Q: The target is the molybdopterin synthase sulfur carrier subunit from Galdieria.

Target sequence: MTTCCEVTILLFASAKEAMKCSRLQLVVSHSTCVRELVNQILPKEYPALTEFLKFSQIALNCEYIDKDSNHLLQQGDEIAIIVPVSGG

Starting nanobody, numbered sequentially: QVQLQESGGGLVQPGGSLRLSCIASGRTSSNTPVGWFRQVPGKERTFVSGINSRSGSTYYVNSVKGRFTISRDRAKNTVYLQMNSLKPEDTAVYYCAALDMERASDYWGQGTQVTVSS

The predicted pose of the binder on its target:
Amino acid sequence: MTTCCEVTILLFASAKEAMKCSRLQLVVSHSTCVRELVNQILPKEYPALTEFLKFSQIALNCEYIDKDSNHLLQQGDEIAIIVPVSGG
Amino acid sequence: QVQLQESGGGLVQPGGSLRLSCIASGRTSSNTPVGWFRQVPGKERTFVSGINSRSGSTYYVNSVKGRFTISRDRAKNTVYLQMNSLKPEDTAVYYCAALDMERASDYWGQGTQVTVSS
Repeated sequence: MTTCCEVTILLFASAKEAMKCSRLQLVVSHSTCVRELVNQILPKEYPALTEFLKFSQIALNCEYIDKDSNHLLQQGDEIAIIVPVSGG
Repeated sequence: QVQLQESGGGLVQPGGSLRLSCIASGRTSSNTPVGWFRQVPGKERTFVSGINSRSGSTYYVNSVKGRFTISRDRAKNTVYLQMNSLKPEDTAVYYCAALDMERASDYWGQGTQVTVSS
């Protein structure tokens, strides 16, 4: 009935430092979109990312994308959390 | 290792134009998008515009759509940000960044000051 897909979350800059890794694997349902991933799933699964997600730009498979995009995630998708380097 | 250098900042009046350049030297992976960010003192650096180096696809935050244009000259290894209809709120230090998705590594330039003031 419902299938899942595994996606990779790429972490940069201060998010990478806070999470102490550059990559996270996450399983989502096949009907999950970018908006849901960014606004609901990631903050729930990784609460430490919540503040970074507010300021981050997102890329899907190396293409910049709106955080509120309805684009459906697929198996093997890579989602980059591009956190700006803190200016102080 | 990638080195980036911004140029083209300056002082302009509201409604004026500037073109920023970001010259890359060194080697990037094929999946290294380039982006422009800006920072007002005391605030966090924020994304402005980006370009995928392989596909050429462009992206703009809403506050600059229709006023800013990002482009690339592959022969010169340079990314440009054409800024038209500048407003005082565009005043910031502008940084370019190369984002190596394979290594999850980010490379930044030193920044160039843009000041929009009458």

A: All structures and binding outcomes here are computed predictions, not laboratory measurements.

Q: With the starting nanobody as the template, does Tyr59→Asp undermine what it does well?

A: Yes, predicted binding falls sharply, and no reliable pose emerges. Tyr59, in CDR2, lies against the target's Gln57, Tyr64, Ile65 and Asp66, and hydrogen-bonds to Asp66. Aspartate probably loses that broad contact while bringing a negative charge near Asp66.

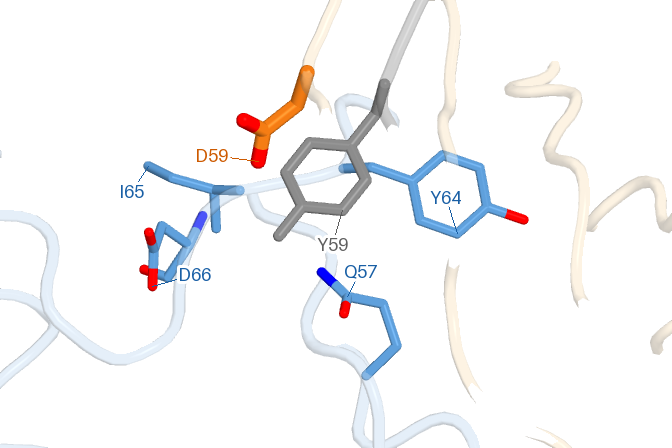
Tyr59→Asp near target Gln57, Tyr64, Ile65 and Asp66, with the old side chain gray, the new one orange and target residues blue. Here and below, any dashes link polar atoms that lie close in one sampled model; a bond that most other predictions lack is treated as absent in the text.

Q: How does Ser55→Gly/Leu99→Pro affect recognition of the target?

A: Predicted recognition suffers badly, leaving the pose uncertain. Ser55 in CDR2 hydrogen-bonds to the target's Glu63, and Leu99 in CDR3 rests against its Tyr64 and Ile82. Glycine lacks the hydroxyl, and proline is shorter and more rigid than leucine, so either could be responsible.

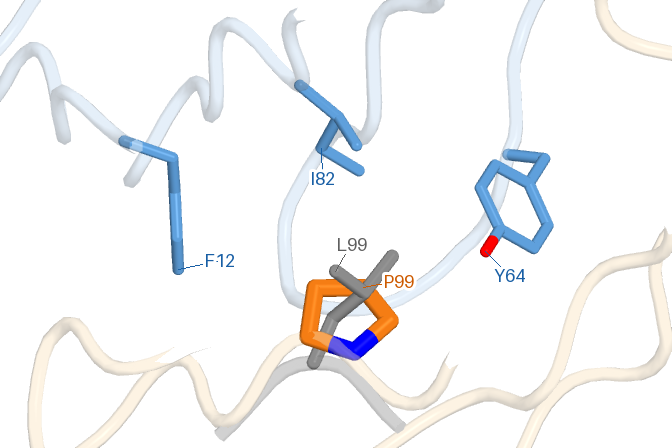
Leu99→Pro near target Phe12, Tyr64 and Ile82.

Q: What does Asp106→Thr do to the thermodynamic favourability of binding?

A: It goes up in the prediction, and this design becomes the template. Asp106 in CDR3 sits against the target's Phe12, which threonine only grazes. Contact alone does not explain the gain, but removing a charge beside a hydrophobic ring may help.

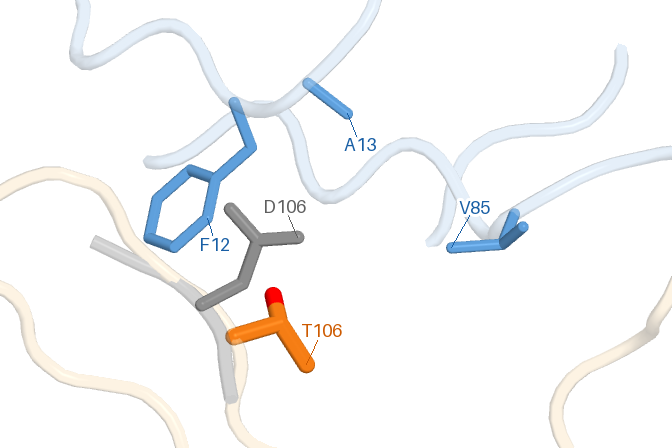
Asp106→Thr near target Phe12, Ala13 and Val85.

Q: Does Gly50→Met reduce the binder's hold on the target?

A: Yes, the predicted hold is greatly reduced, with no dependable pose. Gly50 in CDR2 just brushes the target's Tyr64, and there may be no room for a large side chain.

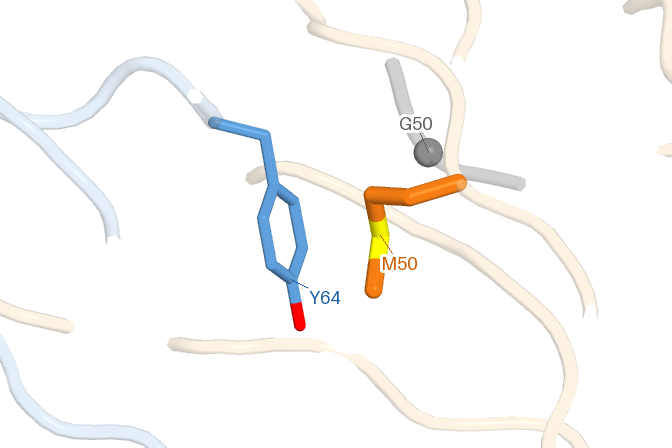
Gly50→Met near target Tyr64.

Q: Is Met101→Ala expected to keep, gain or lose binding?

A: It is likely to lose a great deal, and its placement becomes uncertain. Met101 in CDR3 reaches the target's Leu10, Phe12, Cys62 and Ala80, while its backbone hydrogen-bonds to Arg23. Alanine is presumably too short to fill this hydrophobic patch.

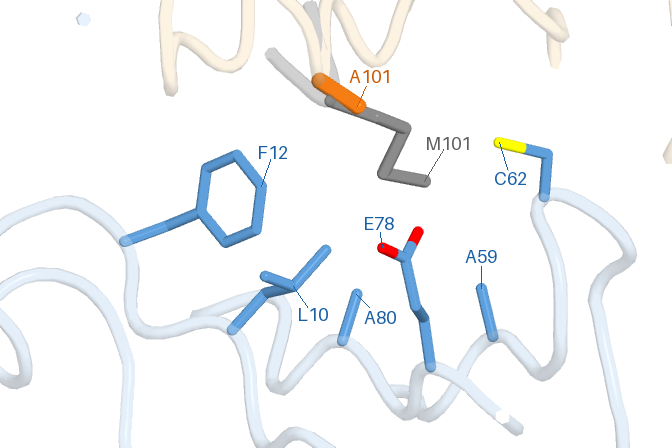
Met101→Ala near target Leu10, Phe12, Cys62 and Ala80.

Q: Does Gly50→Tyr/Leu99→Val undermine the template's strengths?

A: Yes, severely, according to the prediction, which finds no convincing pose. Tyrosine at 50 may crowd the target's Tyr64, as methionine seems to. Valine also has less reach than Leu99, which in this template meets target Phe12, Tyr64 and Ile82. The two effects cannot be separated.

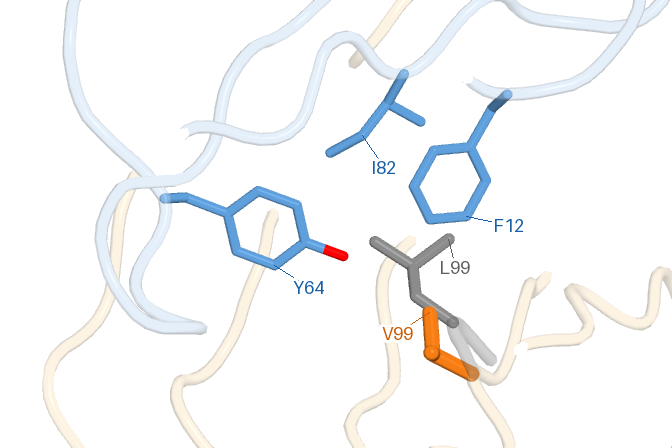
Leu99→Val near target Phe12, Tyr64 and Ile82, with the variant laid onto the earlier design's pose.

Q: What is the effect of Ser105→Thr on recognition?

A: Predicted recognition looks essentially the same, so the template keeps serine. Both residues at this CDR3 position skim the target's Phe12 and Lys16, and threonine also brushes Gly88. The extra methyl group apparently finds little to do.

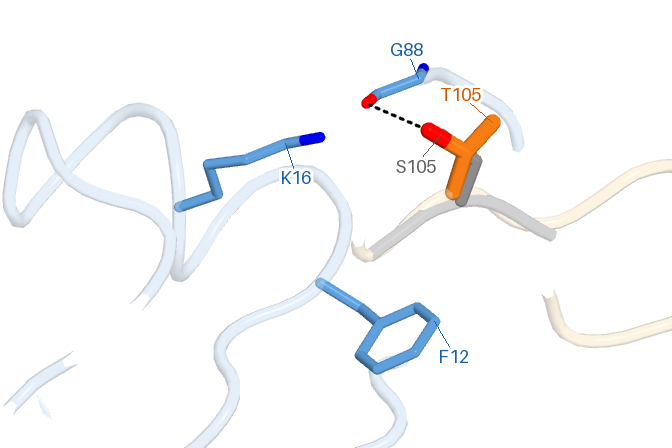
Ser105→Thr near target Phe12, Lys16 and Gly88.

Q: How favourable is binding with Asn31→Ile/Met101→Leu?

A: Computed favourability goes down. Asn31 in CDR1 touches the target's Cys62, whereas isoleucine makes no lasting contact, though the binder's Thr32 now meets Cys62. Leu101 retains target Leu10, Phe12 and Cys62 but loses Ala80 and the backbone bond to Arg23. The binder's Glu102 also loses its bond to Arg23, and Leu99 leaves target Tyr64. Branched leucine may fit less well than flexible methionine, but neither mutation is isolated.

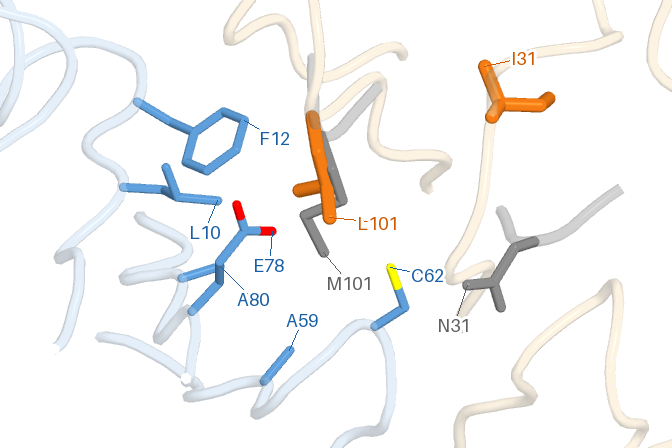
Asn31→Ile/Met101→Leu, with target Leu10, Phe12, Cys62 and Ala80.

Q: Does Gly35→Asn/Tyr59→Phe loosen the hold?

A: Yes, the modelled hold is much weaker. Gly35 in CDR1 only grazes the target's Tyr64, while asparagine hydrogen-bonds to it and to Gln57. Phe59, however, keeps only Tyr64, losing Ile65 and Asp66 along with the hydroxyl's bond. The binder's Asn52 and Arg54 find new bonds, but its Asn31, Arg45 and Phe47 lose contacts. Added hydrogen bonds evidently need not repay what is disturbed elsewhere.

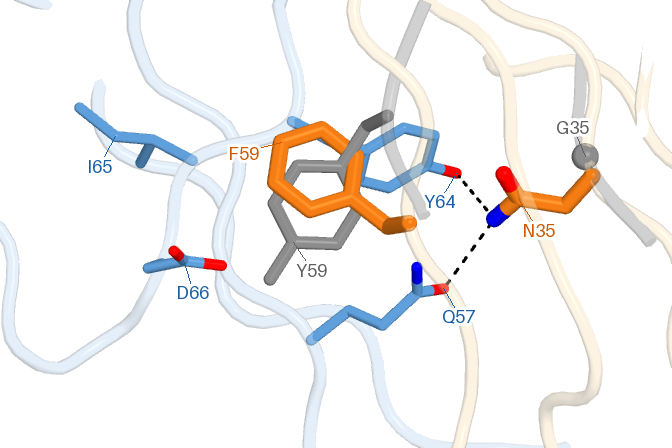
Gly35→Asn/Tyr59→Phe near target Gln57, Tyr64, Ile65 and Asp66.

Q: Should Leu99→Val/Met101→Val keep, gain or lose binding?

A: A large loss is likely. Val99 still meets the target's Phe12 and Ile82 but misses Tyr64. Val101 keeps Leu10 and Cys62 but gives up Phe12, Ala80 and the backbone bond to Arg23. Both remain hydrophobic, which suggests that length and shape matter too.

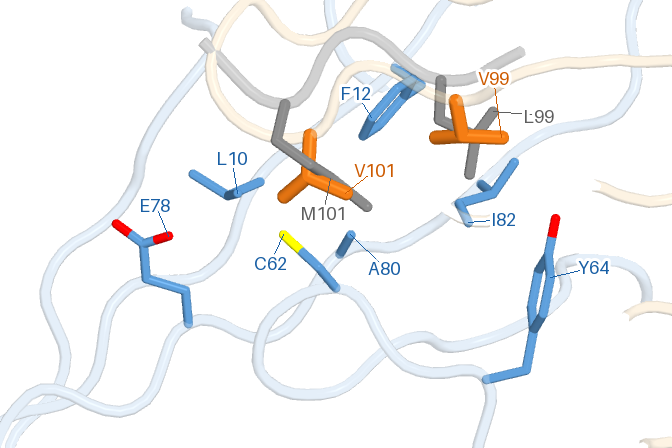
Leu99→Val/Met101→Val near target Leu10, Phe12, Cys62, Tyr64, Ala80 and Ile82.

Q: Does Ala104→Val undermine what the template achieves?

A: No, it builds on it in the prediction and becomes the new template. Ala104 in CDR3 touches the target's Leu10 and Phe12, with a backbone hydrogen bond to Lys16. Valine preserves these and also nestles against Leu11, Lys16 and Ser22, probably filling space that alanine leaves empty.

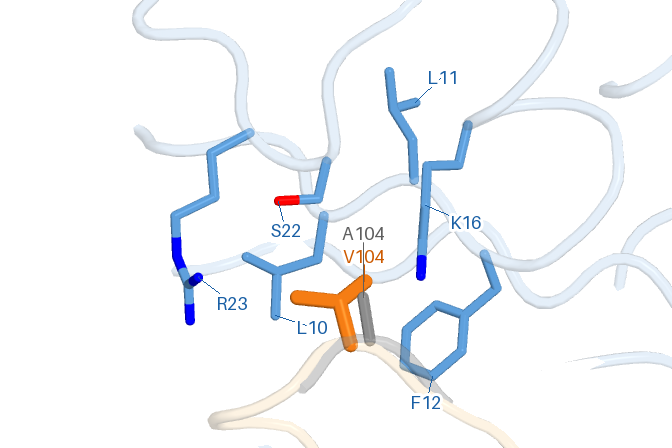
Ala104→Val near target Leu10, Leu11, Phe12, Lys16 and Ser22.

Q: How well is the target recognised after Ser55→Asp/Asp100→Leu?

A: Predicted recognition suffers heavily, and no pose can be trusted. Aspartate at 55 replaces a hydrogen-bond donor to the target's Glu63 with a like charge, a plausible cause. Asp100 in CDR3 only skims target Phe12, but leucine there could also contribute.

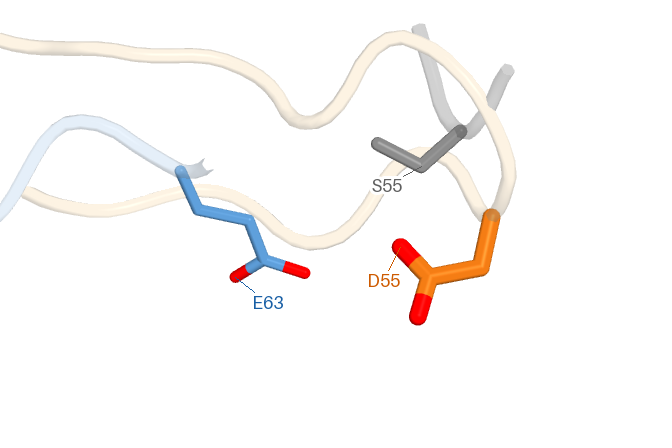
Ser55→Asp near target Glu63.

Q: How does Asp100→Ser affect the favourability of binding?

A: It is essentially unaffected in the prediction, and the template stands. Serine, like aspartate, makes only glancing contact with the target's Phe12, so the charge here seems dispensable.

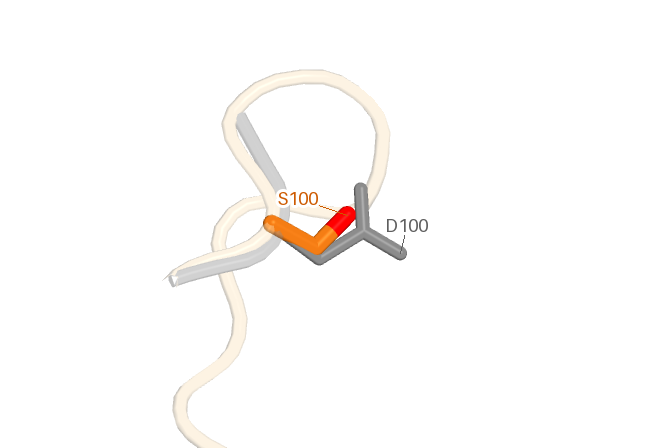
Asp100→Ser, with no target residue close enough to be drawn.

Q: Does Met101→Ile reduce the hold on the target?

A: Yes, the predicted hold is reduced. Isoleucine keeps the target's Leu10 and Cys62 and the backbone bond to Arg23, but misses Phe12 and Ala80. The binder's Val34 also loses its backbone bond to target Tyr64. Alanine, leucine, valine and isoleucine all appear in poorer designs, suggesting that this patch suits methionine's long, unbranched chain.

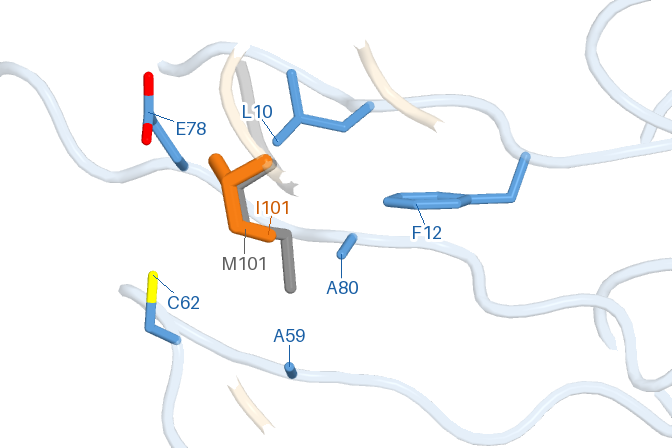
Met101→Ile near target Leu10, Phe12, Cys62 and Ala80.

Q: Is binding expected to be kept, gained or lost with Val104→Ala/Thr106→Glu?

A: Some is likely to be lost. Alanine retains the backbone bond to the target's Lys16 but surrenders valine's packing, reversing an earlier gain. Glu106 reaches target Ala13, where threonine only brushes Phe12, Gly87 and Gly88, and the binder's Trp108 loses target Ser86. Restoring a negative charge may add to the cost, though that is not isolated.

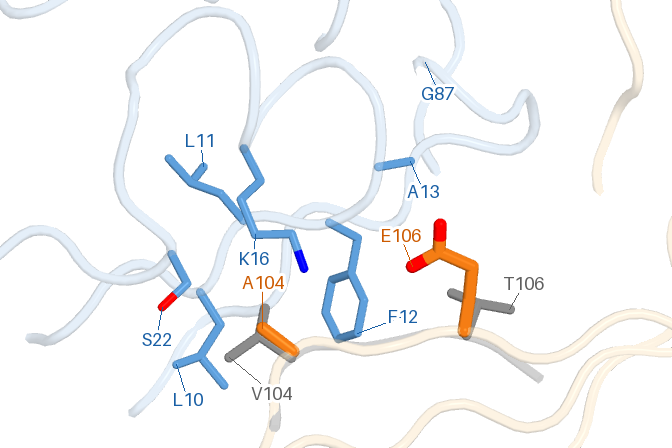
Val104→Ala/Thr106→Glu near target Leu10, Leu11, Phe12, Ala13, Lys16 and Ser22.

Q: Does Leu99→Pro alone undermine the template?

A: Yes, predicted binding weakens. Like valine, proline keeps the target's Phe12 and Ile82 but loses Tyr64. The binder's Val34 loses its bond to Tyr64, Asn52 swaps its bond from the backbone of Cys62 to that of Tyr64, and Ser55 gains a backbone bond to Glu63. Leucine's reach to Tyr64 may help seat the neighbouring loops.

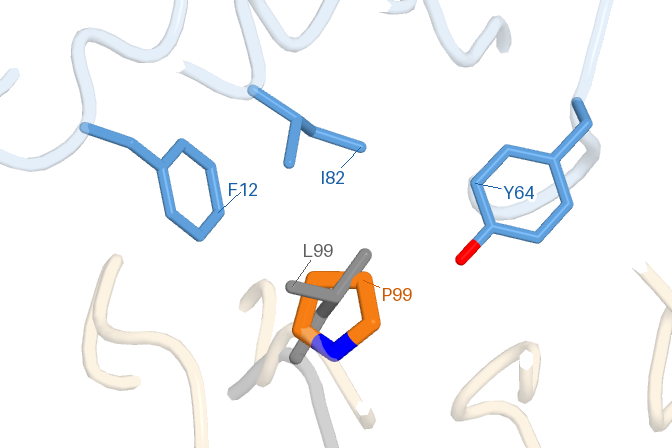
Leu99→Pro near target Phe12, Tyr64 and Ile82.

Q: What happens to recognition with Ser57→Asp?

A: It suffers greatly in the prediction. Ser57 in CDR2 hydrogen-bonds to the target's Glu63, whereas aspartate has no stable contact, probably because the like charges repel. The binder's Asn52 shifts from target Cys62 to Tyr64 and Arg54 meets Glu63, while Asn31 loses Cys62 and Val34 loses its bond to Tyr64.

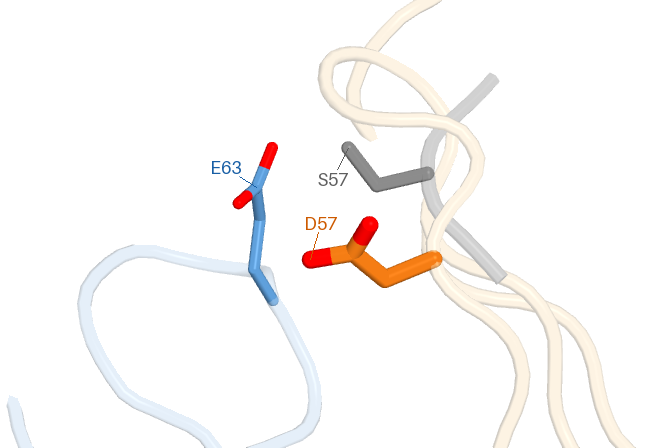
Ser57→Asp near target Glu63.

Q: How is thermodynamic favourability affected by Pro33→Ile/Thr106→Gly?

A: It is predicted to go up, and both mutations enter the template. Ile33 in CDR1 lies against the target's Cys62 and Tyr64, as proline does, and Gly106 only grazes Phe12 and Gly88. The binder's Gly35 gains a backbone bond to Tyr64, while Val104 loses its packing against Lys16. Removing proline may let CDR1 settle more closely, but neither mutation can take the credit alone.

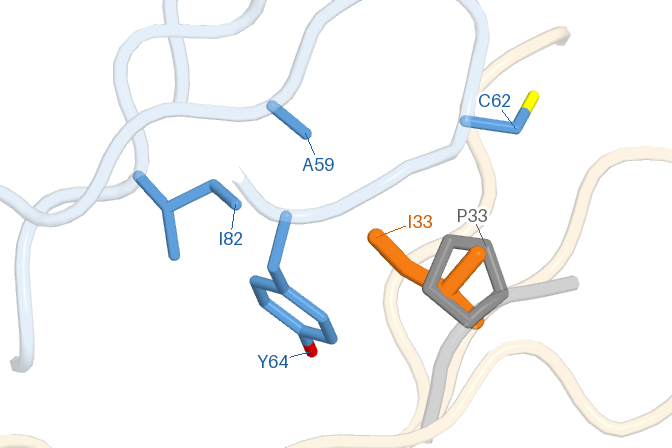
Pro33→Ile near target Ala59, Cys62, Tyr64 and Ile82.

Q: Does Ile51→Tyr/Asn52→Asp weaken the hold?

A: Yes, the predicted hold is far weaker, and the pose shifts. Either residue at 51 in CDR2 merely brushes the target's Tyr64. Asn52 hydrogen-bonds to target Glu63 and the backbone of Cys62, whereas aspartate loses both bonds and puts a like charge beside Glu63. The binder's Tyr59 also loses target Ile65, and Leu99 loses Tyr64. Repulsion is a likely factor, although the tyrosine's bulk may matter too.

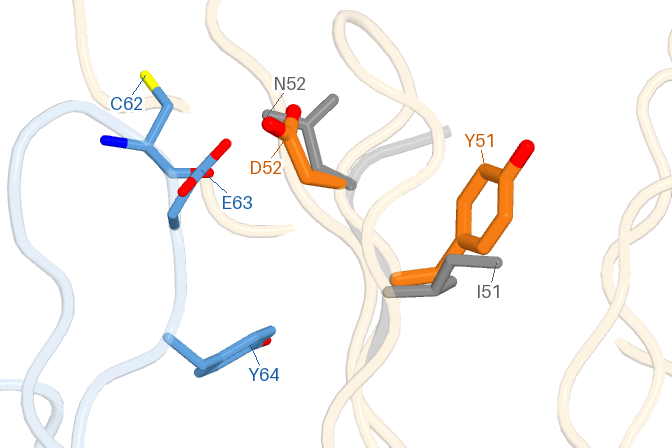
Ile51→Tyr/Asn52→Asp near target Cys62, Glu63 and Tyr64.

Q: Which design is best overall?

A: It is the template carrying Pro33→Ile/Ala104→Val/Asp106→Gly, which is predicted to bind far better than the start, with a confidently modelled interface.

Final sequence: QVQLQESGGGLVQPGGSLRLSCIASGRTSSNTIVGWFRQVPGKERTFVSGINSRSGSTYYVNSVKGRFTISRDRAKNTVYLQMNSLKPEDTAVYYCAALDMERVSGYWGQGTQVTVSS

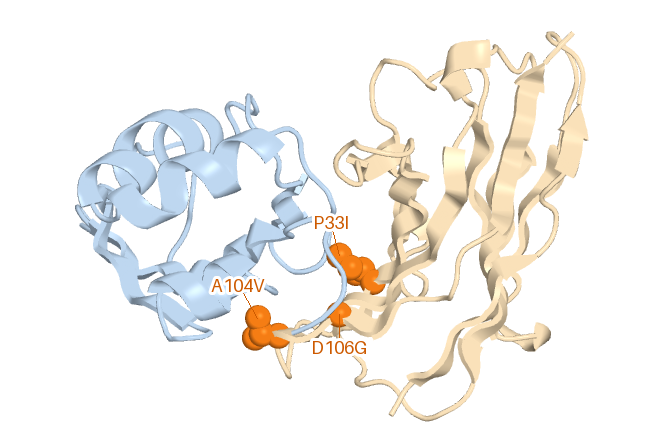
The final complex, with the target pale blue, the binder pale orange and side chains that differ from the start as orange spheres.

Q: What does this target want from a binder?

A: The predictions favour well-fitted hydrophobic side chains in CDR3, facing the target's strands. Met101 spans target Leu10, Phe12, Cys62 and Ala80, Leu99 bridges Phe12, Tyr64 and Ile82, and Val104 fills in beside Leu10, Leu11 and Phe12. Position 106 does best small and uncharged, while 100 and 105 tolerate the modest changes tried.

Along the target's loop from Cys62 to Asp66, they favour neutral hydrogen-bond donors: Asn52, Ser55 and Ser57 for Glu63, and Tyr59 for Asp66. Target Tyr64 is met by Ile33, Phe47 and the backbones of Val34 and Gly35. The framework's Phe37, Arg45 and Trp108 cover target Pro84, though no mutation tests them.

The predictions argue against negative charges facing Glu63 or Asp66, bulk at binder position 50, shorter residues at 99, and shorter or branched ones at 101.